# Minibinder variants against a yeast SIS domain

The target is the SIS domain of the putative glutamine--fructose-6-phosphate aminotransferase [isomerizing] from Saccharomyces cerevisiae.

Target sequence: WLTELRRAKRIIMIASKASFHSCLAARPIFEELMEVPVNVELALDFVDRNCCIFRNDVCIFVSRSGETTDTINALNYCIKKEAVTIGVVNCSGSSISRFTHCGVHTNTGPEKGIATTKSYTSQYIALVMIALWMSEDLVS

Starting binder sequence: SRRKRRLLRVYDRRAERYMDAFRADLYAEQRAAGPGDRAEEAAREIERQIEEGRQHLAELRRVLAAIL

Predicted starting complex, target first:
């Protein structure tokens, strides 16, 4: 998948709630590194708009649980449109982890209901690291 | 390099805004729950979580600086 990922002509980040904010935070860095348009979409709105998906689009799905219903619906839509899909989730074995073409697991471990901060900061960091990974040839 | 410095500046600005939004969300949830018996303890816990997140982002900033 790495070859297809580095040929991306547009990045679409899809998420809900706090994960949506992680995408917004990472967007300008991702744009700078990849030098392609980067869209950030709220998962429910994305499906409702029935957006056009093109051959060289890469869709990134960010969800802490990997089981967010709206995000899974958007993933199914992108798979039907034959886009390349990346999952950023905390839990391996989750729906988003299993159905995306490739993915990153943040693996922040279980938090005892008090400390959720690392789960969210790991999402931002994972997105930045994905951008570095996909843009390696473009940066050099 | 100039590109490296710009990317790190954007990283820092976005990280700060992200933590500010998260902090605001935590205090909004605390206020909505009402003035419990332990309001000051809840505030101290919120600030502890925010500091942990900032340290986490600073650790990864050092990695990013080394890669770029």
């Amino acid at each position: 998948w790495l070859t297809e990922l580095r040929r991306a002509k547009r990045i679409i980040m899809i998420a809900s709630k706090a994960s949506f904010h992680s995408c917004l935070a990472a967007r300008p860095i991702f744009e700078e590194l990849m030098e392609v348009p980067v869209n950030v979409e709220l998962a429910l709105d994305f499906v409702d708009r029935n957006c056009c998906i093109f051959r060289n689009d890469v869709c990134i799905f960010v969800s802490r649980s990997g089981e967010t219903t709206d995000t899974i619906n958007a993933l199914n839509y992108c798979i039907k449109k034959e886009a390349v899909t990346i999952g950023v989730v905390n839990c391996s074995g989750s729906s988003i982890s299993r159905f995306t073409h490739c993915g990153v697991h943040t693996n922040t471990g279980p938090e005892k209901g008090i400390a959720t901060t690392k789960s969210y900061t790991s999402q931002y960091i994972a997105l930045v690291m994905i951008a570095l990974w996909m843009s390696e040839d473009l940066v050099s | 390099s100039r590109r490296k410095r710009r990317l790190l500046r954007v990283y820092d600005r976005r990280a700060e805004r992200y933590m500010d939004a998260f902090r605001a969300d935590l205090y909004a949830e605390q206020r909505a729950a009402g003035p419990g018996d332990r309001a000051e303890e809840a505030a101290r816990e919120i600030e502890r979580q925010i500091e942990e997140g900032r340290q986490h982002l600073a650790e990864l900033r050092r990695v990013l600086a080394a890669i770029l």

None of these binders was made or assayed; their structures and the effects on binding are all predictions.

## Trial 1: V10I and R14E

Together, V10I and R14E in the binder's first helix give a large predicted gain. The longer isoleucine keeps valine's contacts with target P28 and I29 and also reaches E32. Glutamate lies against target A25 and P28 as arginine did, without the hydrogen bond to the L24 backbone. Fuller packing or the change in charge could be responsible, and both mutations enter the baseline.

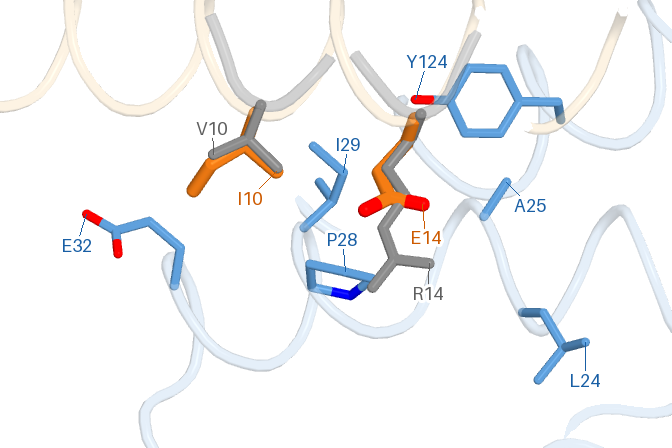
V10I and R14E near target A25, P28, I29 and E32, with old side chains gray, new ones orange and target residues blue. Throughout, dashed lines are the polar contacts of just the one model drawn; only those that persist from model to model count as bonds in the text.

## Trial 2: Y11W and F22Q

Pairing Y11W with F22Q brings a large predicted loss. In the baseline, binder Y11 meets target Y124 and V128, while F22 rests on target T117 and Y120. The model cannot place the mutant reliably, so there are no new contacts to interpret. Crowding at position 11 or polarity at 22 might be the cause, and neither mutation is kept.

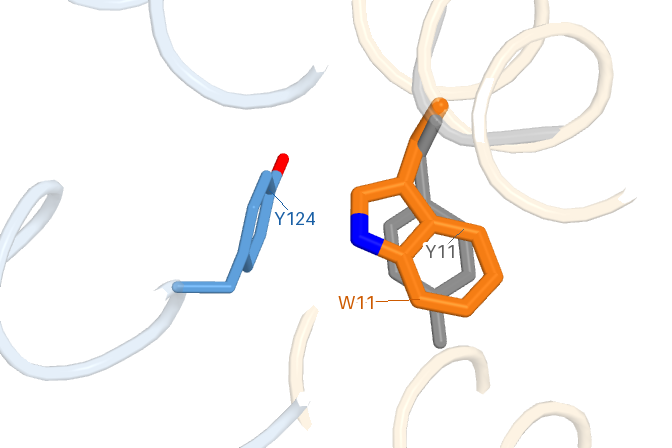
Y11W beside target Y124, with the old binder overlaid on the new pose.

## Trial 3: H56Y

With H56Y, in the second helix, computed binding goes down. Histidine nestles among target K118, T121, S122 and I125 and hydrogen-bonds to T121; tyrosine retains only I125. The larger ring probably fits this partly polar site poorly, so H56 stays.

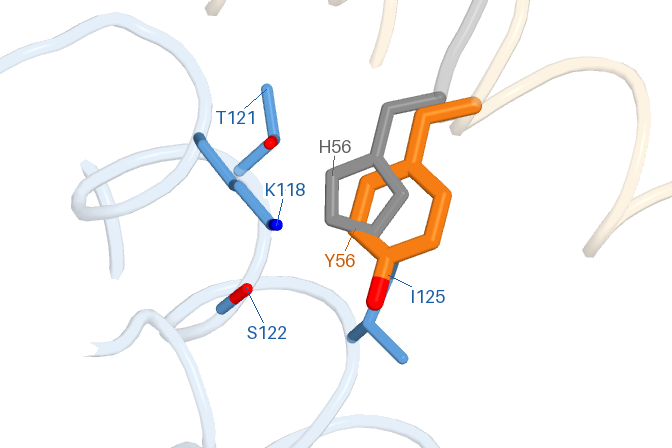
H56Y with target K118, T121, S122 and I125.

## Trial 4: Y18L and L26Y

Y18L and L26Y make the design far more likely to bind, by the model. Binder L18 gives up tyrosine's hydrogen bonds to target S22 and the Y120 backbone, and sits against the rings of H21, Y120 and Y124. Binder position 26, which only grazed target T117, now meets I114, and binder D25 gains a hydrogen bond to target Y120. Leucine may suit that aromatic patch better, but the two effects cannot be separated. Both mutations are carried forward.

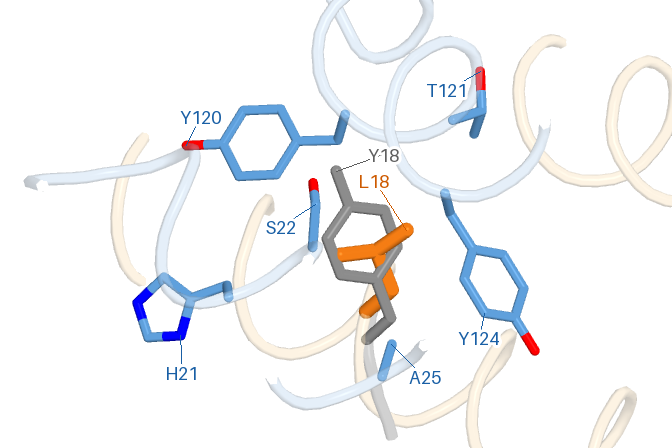
Y18L among target H21, S22, Y120 and Y124.

## Trial 5: E14W and I67N

Computed binding holds about level with E14W and I67N. Tryptophan covers target A25 and P28 but loses glutamate's contact with Y124. Asparagine replaces a loosely engaged isoleucine and makes a backbone hydrogen bond to target S140, while binder R3 loses its salt bridges to target E32 and E35. These changes may cancel, and the baseline stands.

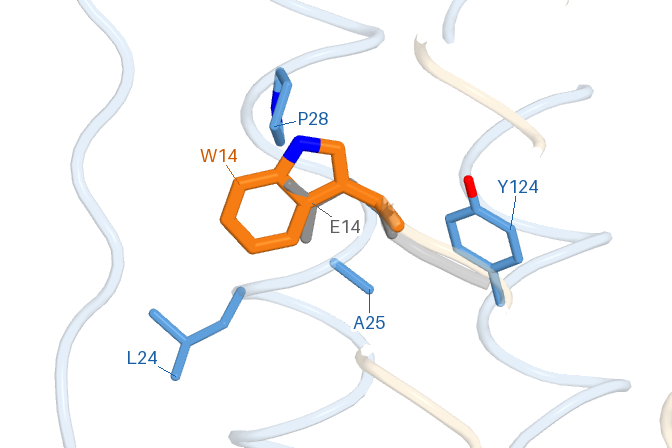
E14W near target A25, P28 and Y124.

## Trial 6: Y11I

Y11I produces a slight predicted loss. The backbone hydrogen bond to target Y124 survives, but the side chain trades Y124 and V128 for I29. Farther away, binder Q49 loses its hydrogen bonding to target T117. A ring seems to span this surface a little better than a short branched chain, and Y11 is retained.

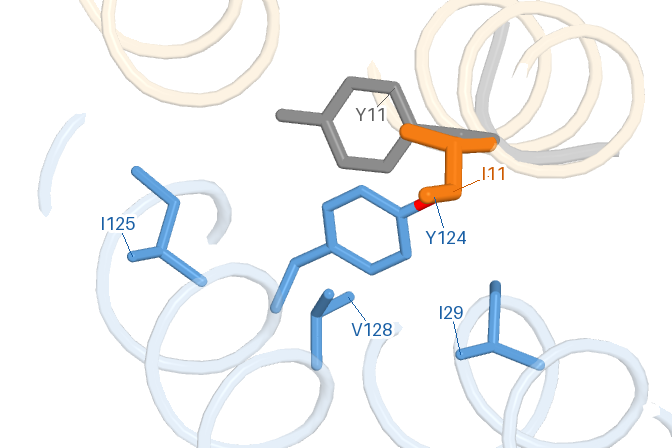
Y11I with target I29, Y124 and V128.

## Trial 7: F22L

Computed binding goes up with F22L. Leucine keeps target Y120 while letting go of T116 and T117, and nearby binder D25 now touches and hydrogen-bonds to target H21. A smaller hydrophobic residue may let this end of the helix settle more comfortably. F22L joins the baseline.

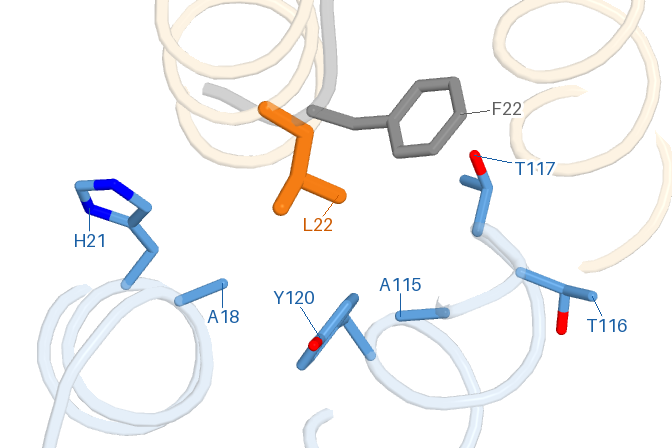
F22L near target H21, T116, T117 and Y120.

## Trial 8: M19L

M19L leaves predicted binding essentially unchanged. Methionine leans on target T117, whereas leucine only brushes T117 and T121; meanwhile binder Y26 picks up a hydrogen bond to the target's T117 backbone. The methionine contact appears replaceable, but the mutation is not adopted.

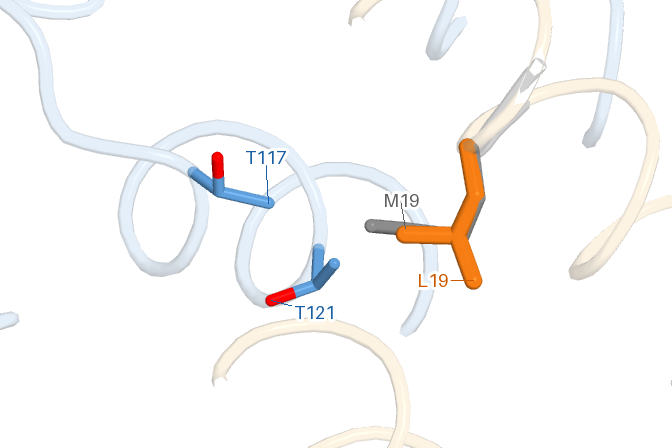
M19L beside target T117 and T121.

## Trial 9: Y26H

By the model, Y26H is about as likely to bind as the baseline. Tyrosine here only skims the target around A115 to T117 and Y120. Histidine forms a hydrogen bond to target T117, but binder M19 loses its contact with that residue. It looks like an even exchange, and Y26 remains.

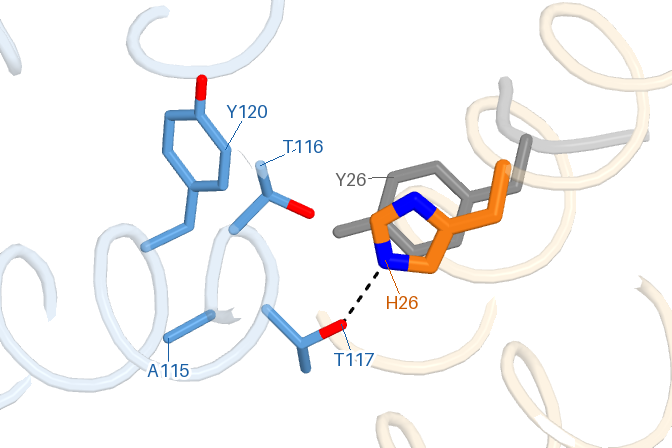
Y26H with target A115, T116, T117 and Y120.

## Trial 10: E14Q and H56N

Combining E14Q and H56N results in a predicted loss. Glutamine preserves glutamate's contacts with target A25, P28 and Y124. Asparagine still hydrogen-bonds to target T121 but lacks histidine's packing against K118, T121 and S122. That makes position 56 the likelier cause, consistent with H56Y, although this pair does not isolate it. Both mutations are dropped.

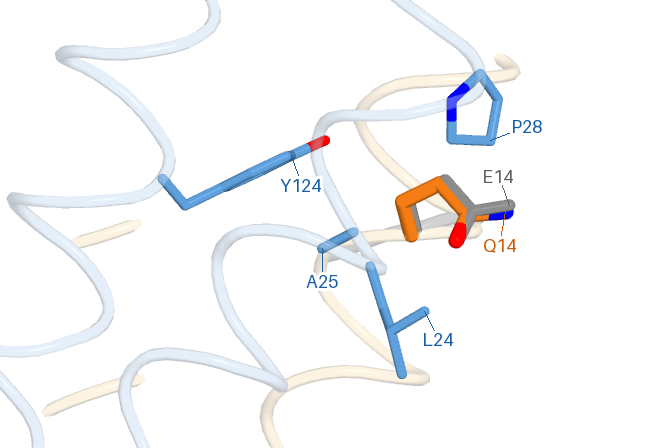
E14Q near target A25, P28 and Y124.

## Trial 11: I67L

I67L makes no appreciable difference to computed binding. Leucine keeps isoleucine's contact with target M129 and adds L138 in a loop. Extra contact at this tip of the binder seems to count for little, and the baseline keeps I67.

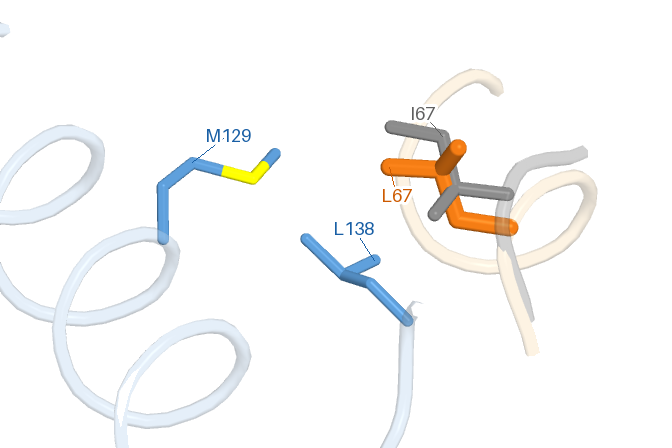
I67L beside target M129 and L138.

## Trial 12: L60G

L60G yields a predicted gain. Leucine lay against target I125, which glycine scarcely reaches. Binder H56 now contacts that isoleucine, and binder Y11 shifts from it to target V128. Removing bulk may let neighbors seat better, but glycine usually destabilizes a helix, and the contacts do not fully explain the result. The mutation is carried forward.

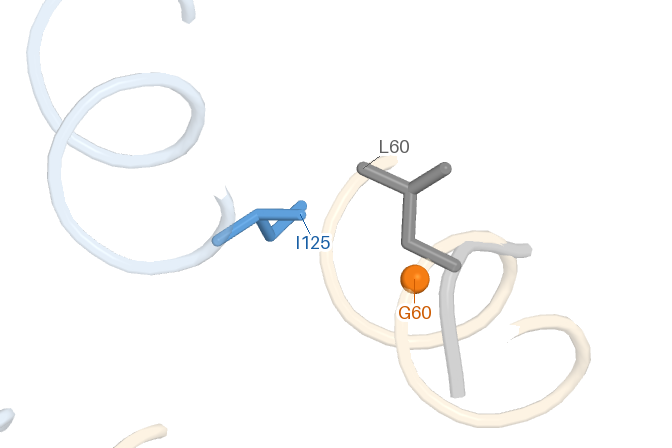
L60G opposite target I125.

## Trial 13: Y11W and E14Q

With Y11W and E14Q, computed binding stays about where it was. Tryptophan spreads across target I29, Y124, I125 and V128 but loses the backbone hydrogen bond to Y124, and glutamine also loses touch with Y124. Neither mutation is kept. Tryptophan is evidently tolerated here, which casts suspicion on F22Q in trial 2, though intervening mutations such as L60G may have made room for it.

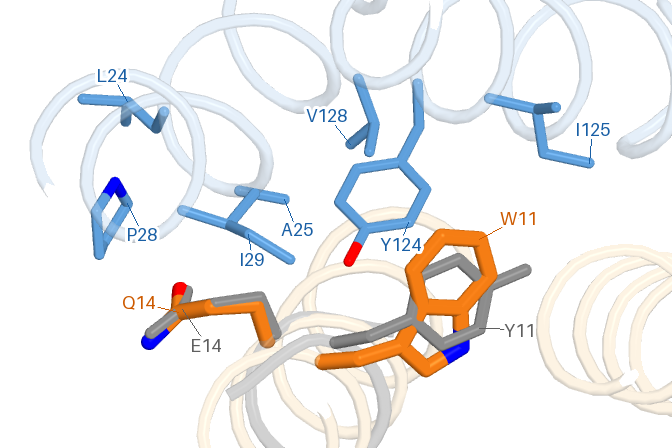
Y11W and E14Q with target A25, P28, I29, Y124, I125 and V128.

## Trial 14: L64F

L64F is roughly neutral for predicted binding. Phenylalanine retains leucine's contacts with target V128 and L132 and extends to I29, while binder I67 moves from target M129 to L132. Leucine apparently covers this hydrophobic patch well enough, and it stays.

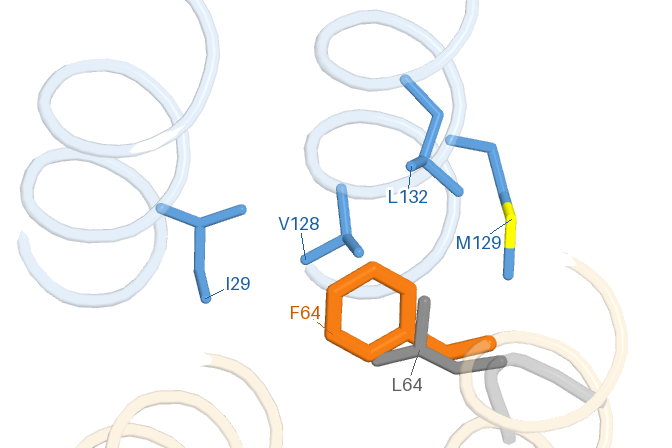
L64F among target I29, V128, M129 and L132.

## The design with V10I, R14E, Y18L, F22L, L26Y and L60G

The best of the series is the baseline from trial 12. By the model, it is far more likely to bind than the starting design, and its interface is predicted with confidence.

Final binder sequence: SRRKRRLLRIYDREAERLMDALRADYYAEQRAAGPGDRAEEAAREIERQIEEGRQHLAEGRRVLAAIL

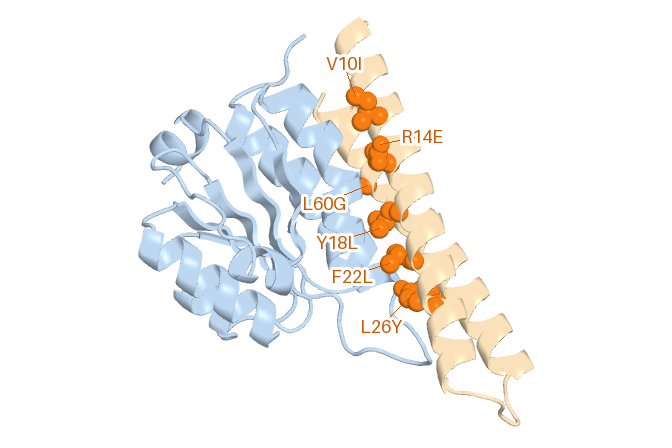
The whole final complex, with the target pale blue, the binder pale orange and side chains that differ from the start as orange spheres.

## What this target wants from a binder

The predictions favor a mostly hydrophobic face with polar contacts at either end. On the binder's first helix, positively charged R3 and R6 pair with target E32, while aliphatic L7 and I10 cover the target's P28 to L33 stretch. Binder position 11 slightly prefers tyrosine to isoleucine against target Y124 and V128. Leucine is favored over phenylalanine at binder position 22, beside target Y120, and leucine also serves at 18, although it arrived with L26Y. Binder D25 hydrogen-bonds to target H21, and binder Y26 and Q49 to target T117.

On the second helix, the clearest predicted preference is histidine at 56, which combines close packing with a hydrogen bond to target T121. Binder L57 and L64 supply hydrophobic contact along the same target helix, and between them glycine is favored over leucine at 60. Binder positions 14, 19, 26, 64 and 67 each accept alternatives with little predicted change.

The predictions argue against tyrosine at binder position 56 and, less certainly because they came in pairs, against asparagine there or glutamine at 22. They give little reason to add bulk merely for more contact: larger rings at binder positions 11, 14 and 64 appear in no variant with a predicted gain.